Side-chain replacements in a minibinder against a bacterial transcriptional regulator

The target was a bacterial transcriptional regulator: MPYKEKTIEKKYYAIGEVAAMFNVATSLIRFWETEFDIIKPKKNRKGNRQFTIDDIENVKLIYHLVKERGFTLQGAKEMLKNDSSAVKDKMDMIDSLSRVREFLQELRQQIQ

The starting minibinder was: SAKELAELIKSDLEESAKILKSANETIAMGKELLASGKLSEETAARVKAEIEDINKDKVLQGEIDKVTRKKLAKAEEEIRNQ

Predicted structure:
Amino acid sequence: MPYKEKTIEKKYYAIGEVAAMFNVATSLIRFWETEFDIIKPKKNRKGNRQFTIDDIENVKLIYHLVKERGFTLQGAKEMLKNDSSAVKDKMDMIDSLSRVREFLQELRQQIQ
Amino acid sequence: SAKELAELIKSDLEESAKILKSANETIAMGKELLASGKLSEETAARVKAEIEDINKDKVLQGEIDKVTRKKLAKAEEEIRNQ
Repeated sequence: MPYKEKTIEKKYYAIGEVAAMFNVATSLIRFWETEFDIIKPKKNRKGNRQFTIDDIENVKLIYHLVKERGFTLQGAKEMLKNDSSAVKDKMDMIDSLSRVREFLQELRQQIQ
Repeated sequence: SAKELAELIKSDLEESAKILKSANETIAMGKELLASGKLSEETAARVKAEIEDINKDKVLQGEIDKVTRKKLAKAEEEIRNQ
């Protein structure tokens, strides 16, 4: 998985850090900021973007729809506009299943 | 358009079906491990808790999918009326 787990400890993240989390260019994150209303990181006094955990979760939603599911930008906008909470719930389930499957697979190997 | 919306909804339901299948496979793996008799009491309790949480997630996703299917039916009816 290109996305790190939710054990993120910092209050704010720079755009380069966010781009690294998803293995994408910073220009793509800036582009999504212009295209999607749910990404609106504040800028500090130097004009640098400061992403919160909530901003990163919203980037994750966009990444899932566009990069993992292959939606067009307009299709992703429509899905998020109509039911962003349902998209979030589905992604939380995917993440939870991944963690549990890994745990169970390790157990299976240990008890052989 | 209604056609584009229907395609997006169908893709979303297909993803949900794959997730629910993965959930069932994960539950089956957990039950197999529990039936082995080789887990400590603490580990077995953890596996049972994870299975219970997955079952709750399945119910929630099923409820979400019911709403999604109603939206699909509405979009498909709109296409037929064009």

All structures and binding effects described here came from computation, with nothing measured.

In round 1, I9→Y and D12→E in the binder were expected to raise affinity for the target. I9 had no lasting contact, whereas Y9 hydrogen-bonded to target D83. E12 kept the aspartate's contacts with target M79 and K90 and added a salt bridge to target R69, plausibly through its longer reach. Either replacement could have supplied the gain. Both were kept in the parent, the best design so far and the base for the next round.

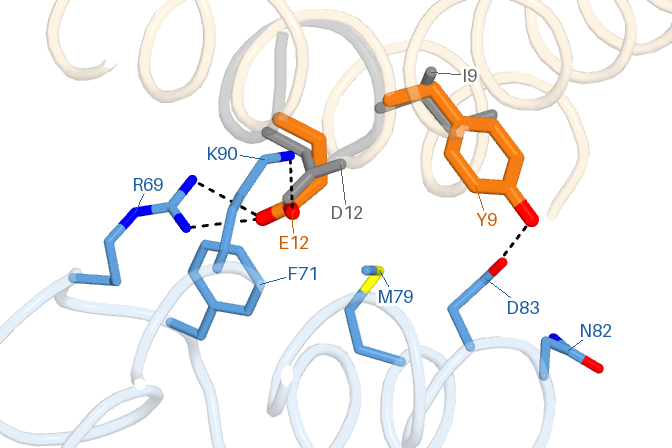
Binder D12→E and I9→Y near target R69, M79, D83 and K90, with old side chains gray, new ones orange and target residues blue. Only one of the repeated predictions is pictured each time, with dashes for its possible hydrogen bonds; a bond that most other predictions lack is treated as absent in the text.

With E4→L in round 2, predicted binding got better. The glutamate had no steady partner, but the leucine rested against target Q74, probably adding a little buried surface at the edge of the interface. L4 joined the parent.

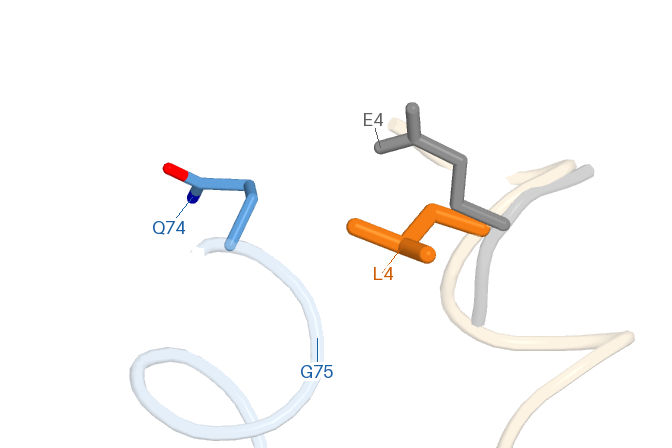
Binder E4→L beside target Q74 and G75.

Computed affinity after round 3's E12→A, T26→F and M29→L turned out far lower. A12 kept a backbone hydrogen bond to target K90 but lost the salt bridges to R69 and K90 and the contact with M79. F26 lay against target L97 and R101 without threonine's hydrogen bond, and L29 no longer reached target Q105. The lost charge pairs were a likely contributor, and the parent stayed.

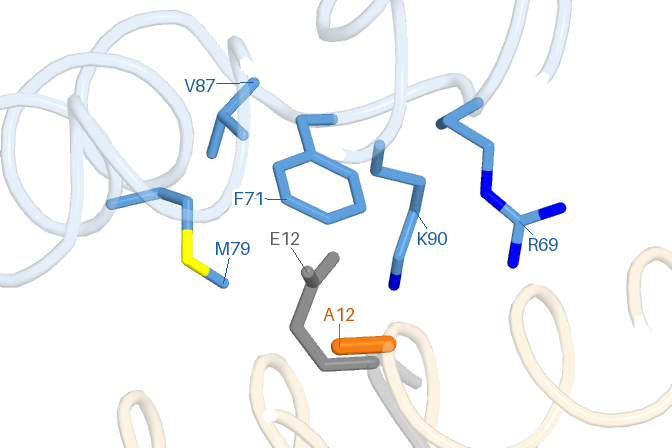
Binder E12→A among target R69, M79 and K90.

Round 4's binder, with E15→R, R46→I and D57→Y, was a far weaker predicted hit than the parent and was dropped. E15 had formed a salt bridge with target R69, so R15 put positive charge beside positive charge. That repulsion seemed the likeliest cause, since I46 still touched target F103, and Y57 kept target M93 while adding a hydrogen bond to S96.

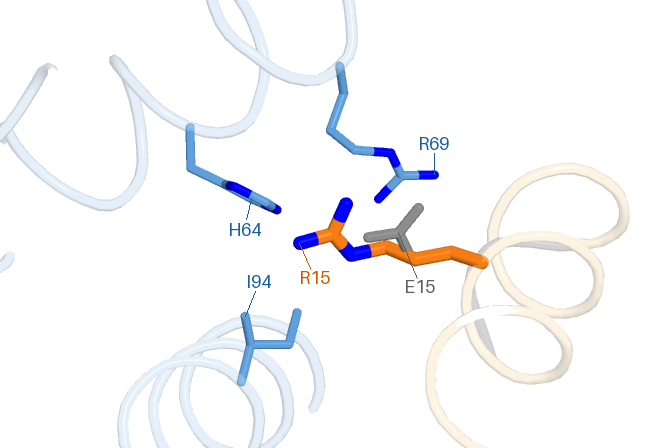
Binder E15→R near target H64, R69 and I94.

In round 5, T26→V, A49→S and Q61→L were expected to raise affinity. Valine, similar in shape to threonine but nonpolar, gave up a hydrogen bond to target R101 and nestled among L97, V100 and R101. L61 retained the glutamine's contact with target K90 and added M93, while position 49 stayed off the interface. A better match to this largely hydrophobic target helix may explain the gain. All three replacements entered the parent.

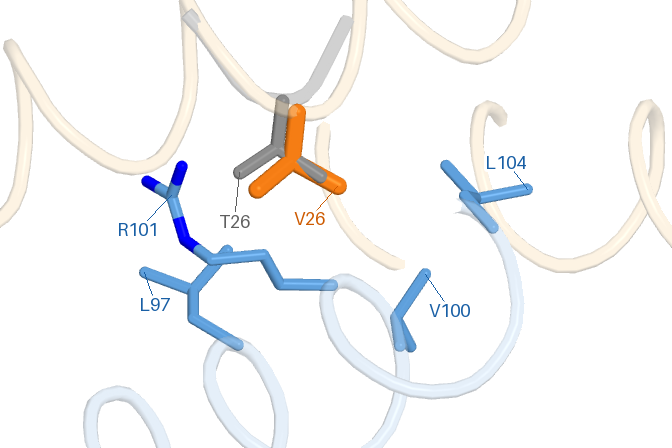
Binder T26→V among target L97, V100, R101 and L104.

When it came to A23→I in round 6, modelled binding stayed about where it was. Alanine already touched target L97, and the larger isoleucine found no further partner. The parent kept A23.

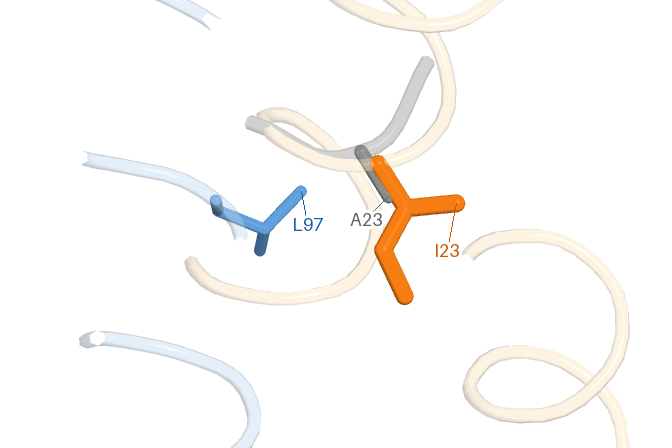
Binder A23→I beside target L97.

Following E15→D, V26→I and L61→E in round 7, predicted affinity came out far lower. D15 still paired with target R69, I26 had the same neighbors as valine, and E61 formed a salt bridge with target K90 while still touching M93. These contacts did not readily explain the drop. Binder S11 lost its hydrogen bonds to target R69, which may have mattered, as might placing a charge beside the methionine. The variant was set aside.

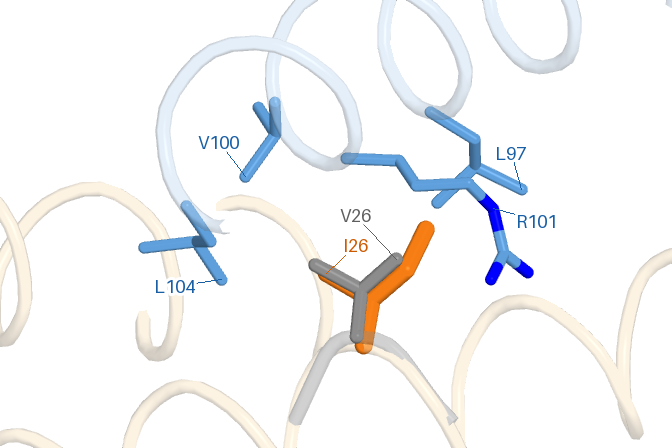
Binder V26→I among target L97, V100, R101 and L104.

In round 8, the binder with S16→D and D57→Y was predicted to be comparable to the parent. D16 turned a hydrogen bond with target K90 into a salt bridge, though binder E12 lost its backbone hydrogen bond to that lysine. Y57 extended from target M93 to S96. Neither was kept, but the result made Y57 a less likely culprit for round 4.

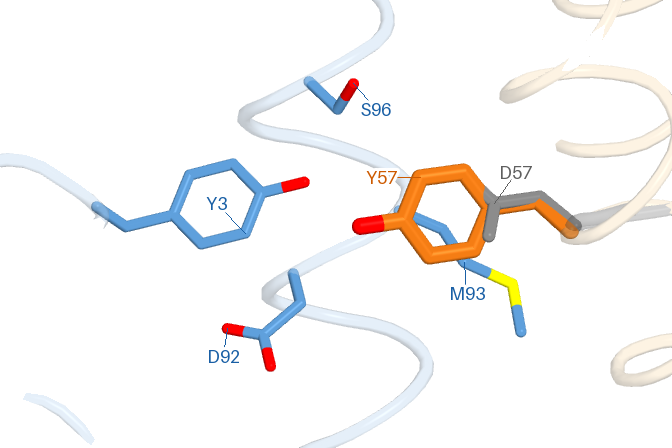
Binder D57→Y near target D92, M93 and S96.

Round 9's K3→E, E12→A and S49→A were expected to lower affinity. Binder positions 3 and 49 had no steady target contact before or after. A12 again gave up the salt bridges to target R69 and K90, and binder Y9 lost hold of target D83, so suspicion fell on position 12. The parent was unchanged.

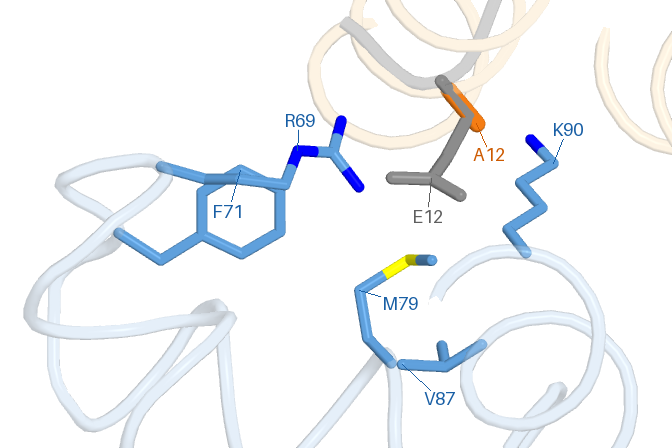
Binder E12→A with target R69, F71, M79 and K90.

With E12→A, E15→Q and S22→D in round 10, predicted binding got worse. Q15 exchanged its salt bridge for hydrogen bonds to target H64 and R69, and D22 made a salt bridge with target R101 where serine had made a hydrogen bond. These apparently did not make up for removing the acids at binder positions 12 and 15, and none of the replacements was kept.

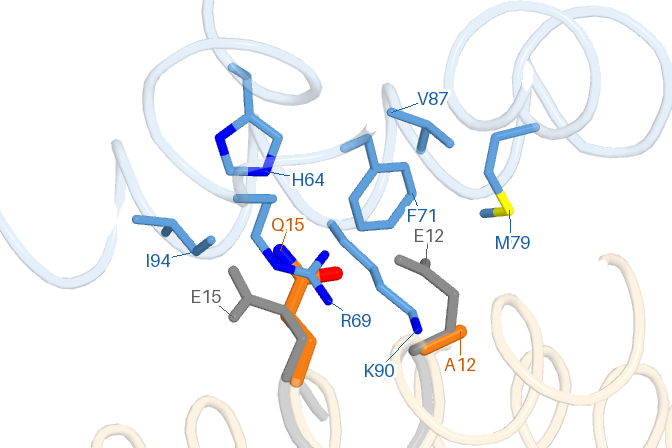
Binder E12→A and E15→Q near target H64, R69, M79 and K90.

Computed affinity after V26→F in round 11 proved essentially unchanged. The ring touched target L97 and R101 but not V100, and binder S22 and E25 lost their polar links to R101. The extra bulk seemed to be tolerated without net benefit, so valine stayed.

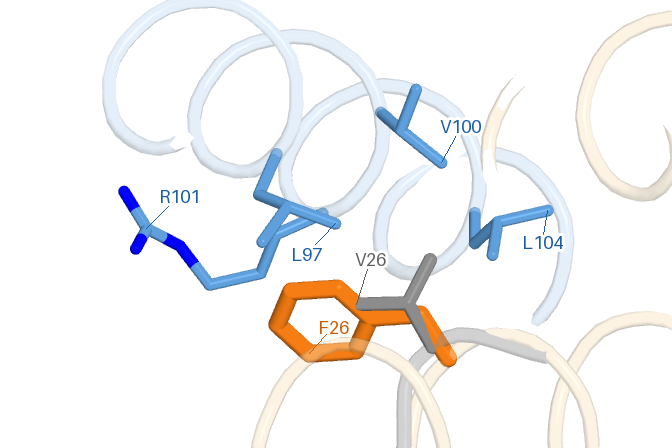
Binder V26→F among target L97, V100, R101 and L104.

Round 12's binder, with E12→G, was a weaker predicted hit than the parent. The backbone hydrogen bond to target K90 survived, but the salt bridges and the contact with target M79 vanished, and binder Y9 again parted from target D83. This replacement isolated position 12. Glycine can also destabilize a helix, but the losses in every variant with helix-friendly alanine here suggested that the glutamate side chain itself mattered. E12 remained.

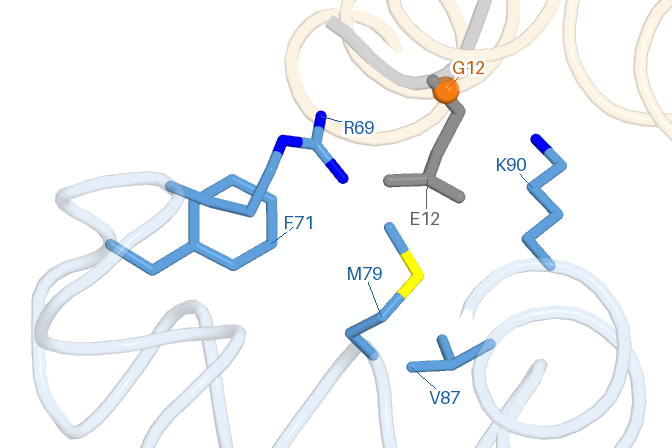
Binder E12→G among target R69, M79, V87 and K90.

In round 13, L5→Y and R46→I were expected to leave affinity roughly intact. Y5 kept leucine's contact with target E78 and added a hydrogen bond to it. I46 stayed against target F103 while removing a positive charge near target R99. Both looked chemically sensible, and the contacts did not explain the lack of gain. Neither was adopted.

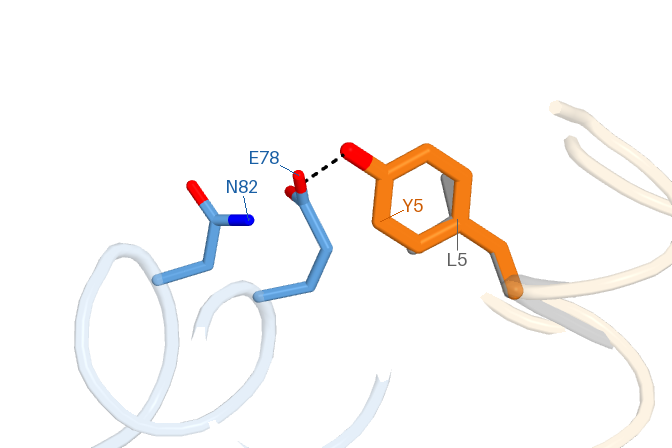
Binder L5→Y beside target E78 and N82.

As for R46→F and I64→K in round 14, modelled binding got worse. F46 touched target F103 as arginine had. K64 traded a nonpolar contact with target A86 for a salt bridge to D89, while binder L60 lost target D89 and binder Y9 shifted from target D83 to N82. The new charge pair may not have repaid the lost packing, though F46 could have shared the blame. The parent stood.

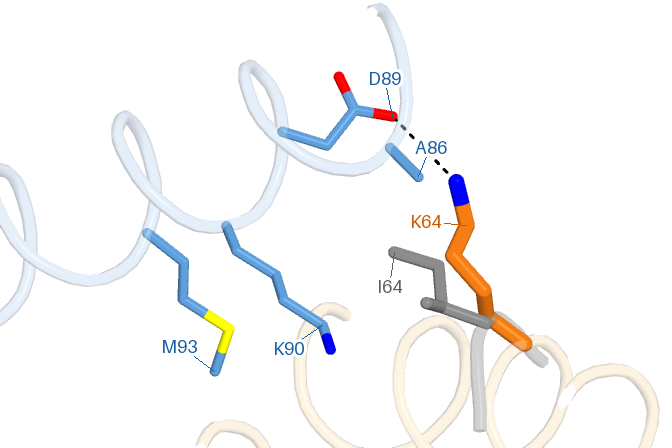
Binder I64→K near target A86, D89, K90 and M93.

Predicted affinity following Y9→H, A23→F and R46→T in round 15 turned out about the same. H9 only grazed target D83, F23 reached target M93 as well as L97, and T46 still met target F103. Small gains and losses may have cancelled, and the replacements were not carried forward.

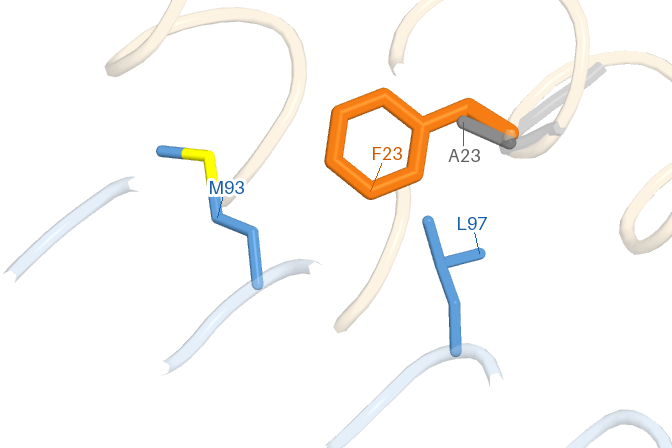
Binder A23→F beside target M93 and L97.

In round 16, the binder with K38→V was computed to be on a par with the parent. Lysine and valine in this binder loop both leaned on target I111, suggesting that either offered enough hydrocarbon for the contact. K38 stayed.

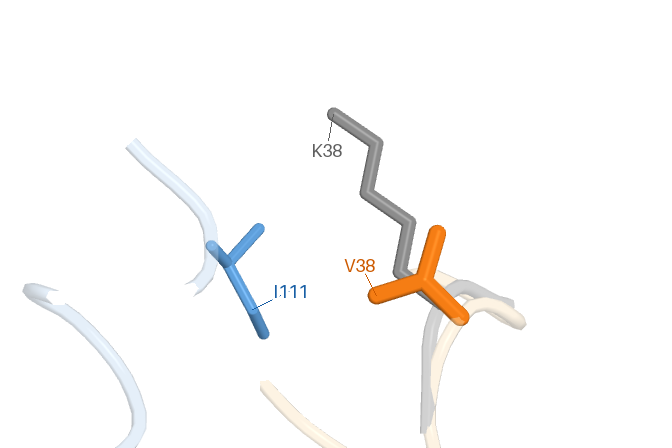
Binder K38→V beside target I111.

Round 17's A23→L was expected to leave affinity about as it was. Leucine touched only target L97, as alanine did, and binder I54 lost its own contact with that residue. Once more a larger side chain here brought no evident benefit, and alanine was retained.

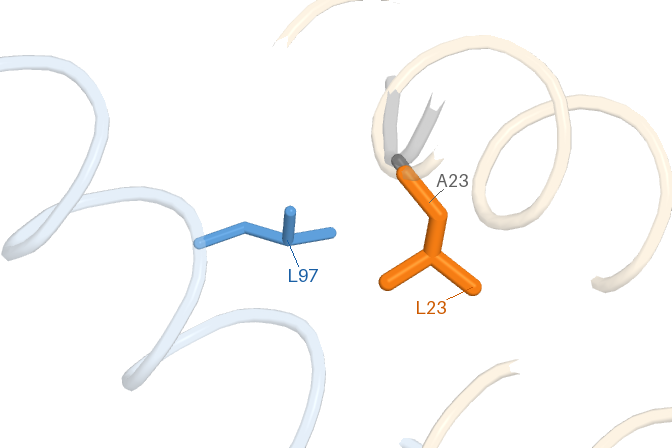
Binder A23→L beside target L97.

With E15→F, I19→L and M29→F in round 18, predicted binding held roughly level. F15 lost the salt bridge to target R69 but spread across H64, R69, K90 and I94. L19 kept target K90 and I94 while losing M93, and F29 preserved methionine's contacts with target L104, Q105 and R108. Broader packing at position 15 may have stood in for the charge pair. The parent was kept.

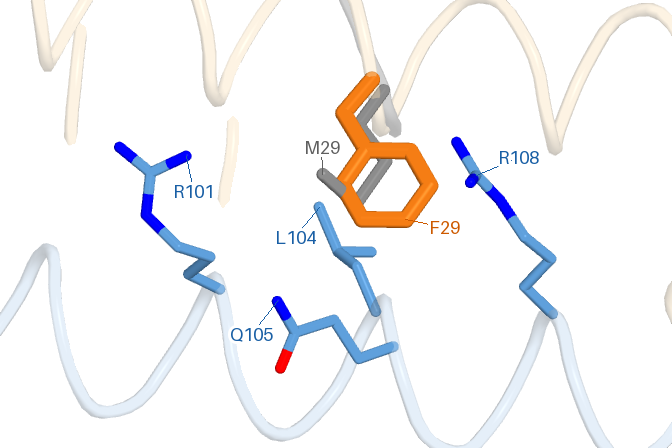
Binder M29→F among target R101, L104, Q105 and R108.

The best design overall was the parent from round 5, carrying E4→L, I9→Y, D12→E, T26→V, A49→S and Q61→L. It was predicted to bind far better than the start, with a confidently modelled interface.

Its sequence was: SAKLLAELYKSELEESAKILKSANEVIAMGKELLASGKLSEETAARVKSEIEDINKDKVLLGEIDKVTRKKLAKAEEEIRNQ

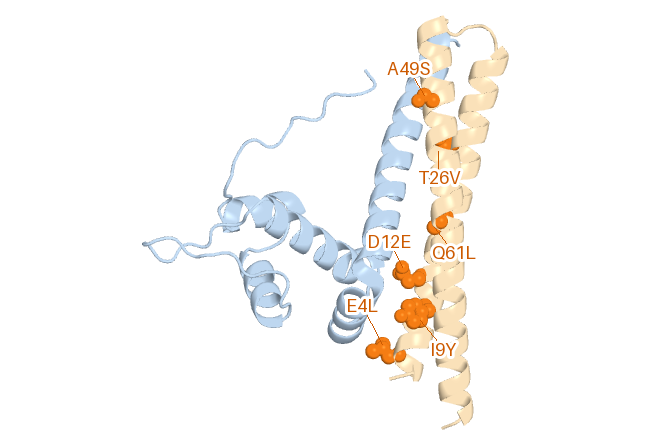
The whole final complex, with the target pale blue, the binder pale orange and side chains that differ from the start as orange spheres.

The predictions favored a binder that met target R69 and K90 with acidic side chains. Glutamate at binder position 12 was the clearest preference, since it bridged both, and every variant that cut it to alanine or glycine fared worse. Binder S11 and E15 also engaged target R69, although phenylalanine at 15 was tolerated in combination. Nearby, binder Y9 supplied a hydrogen bond to target D83. Leucine at binder position 4 helped on its own, though its contact with target Q74 did not persist in the final model.

Along the target's hydrophobic stretch from M93 to I111, the favored design presented nonpolar side chains at binder positions 19, 23, 26, 29, 33, 54 and 61. Alanine at 23 and valine at 26 were large enough, and positions 38 and 46 accepted other residues. Besides trimming E12, the predictions argued against a positive charge at binder position 15 and, more tentatively, against a shorter acid there or charges at 61 and 64, though each of these was seen only alongside other replacements.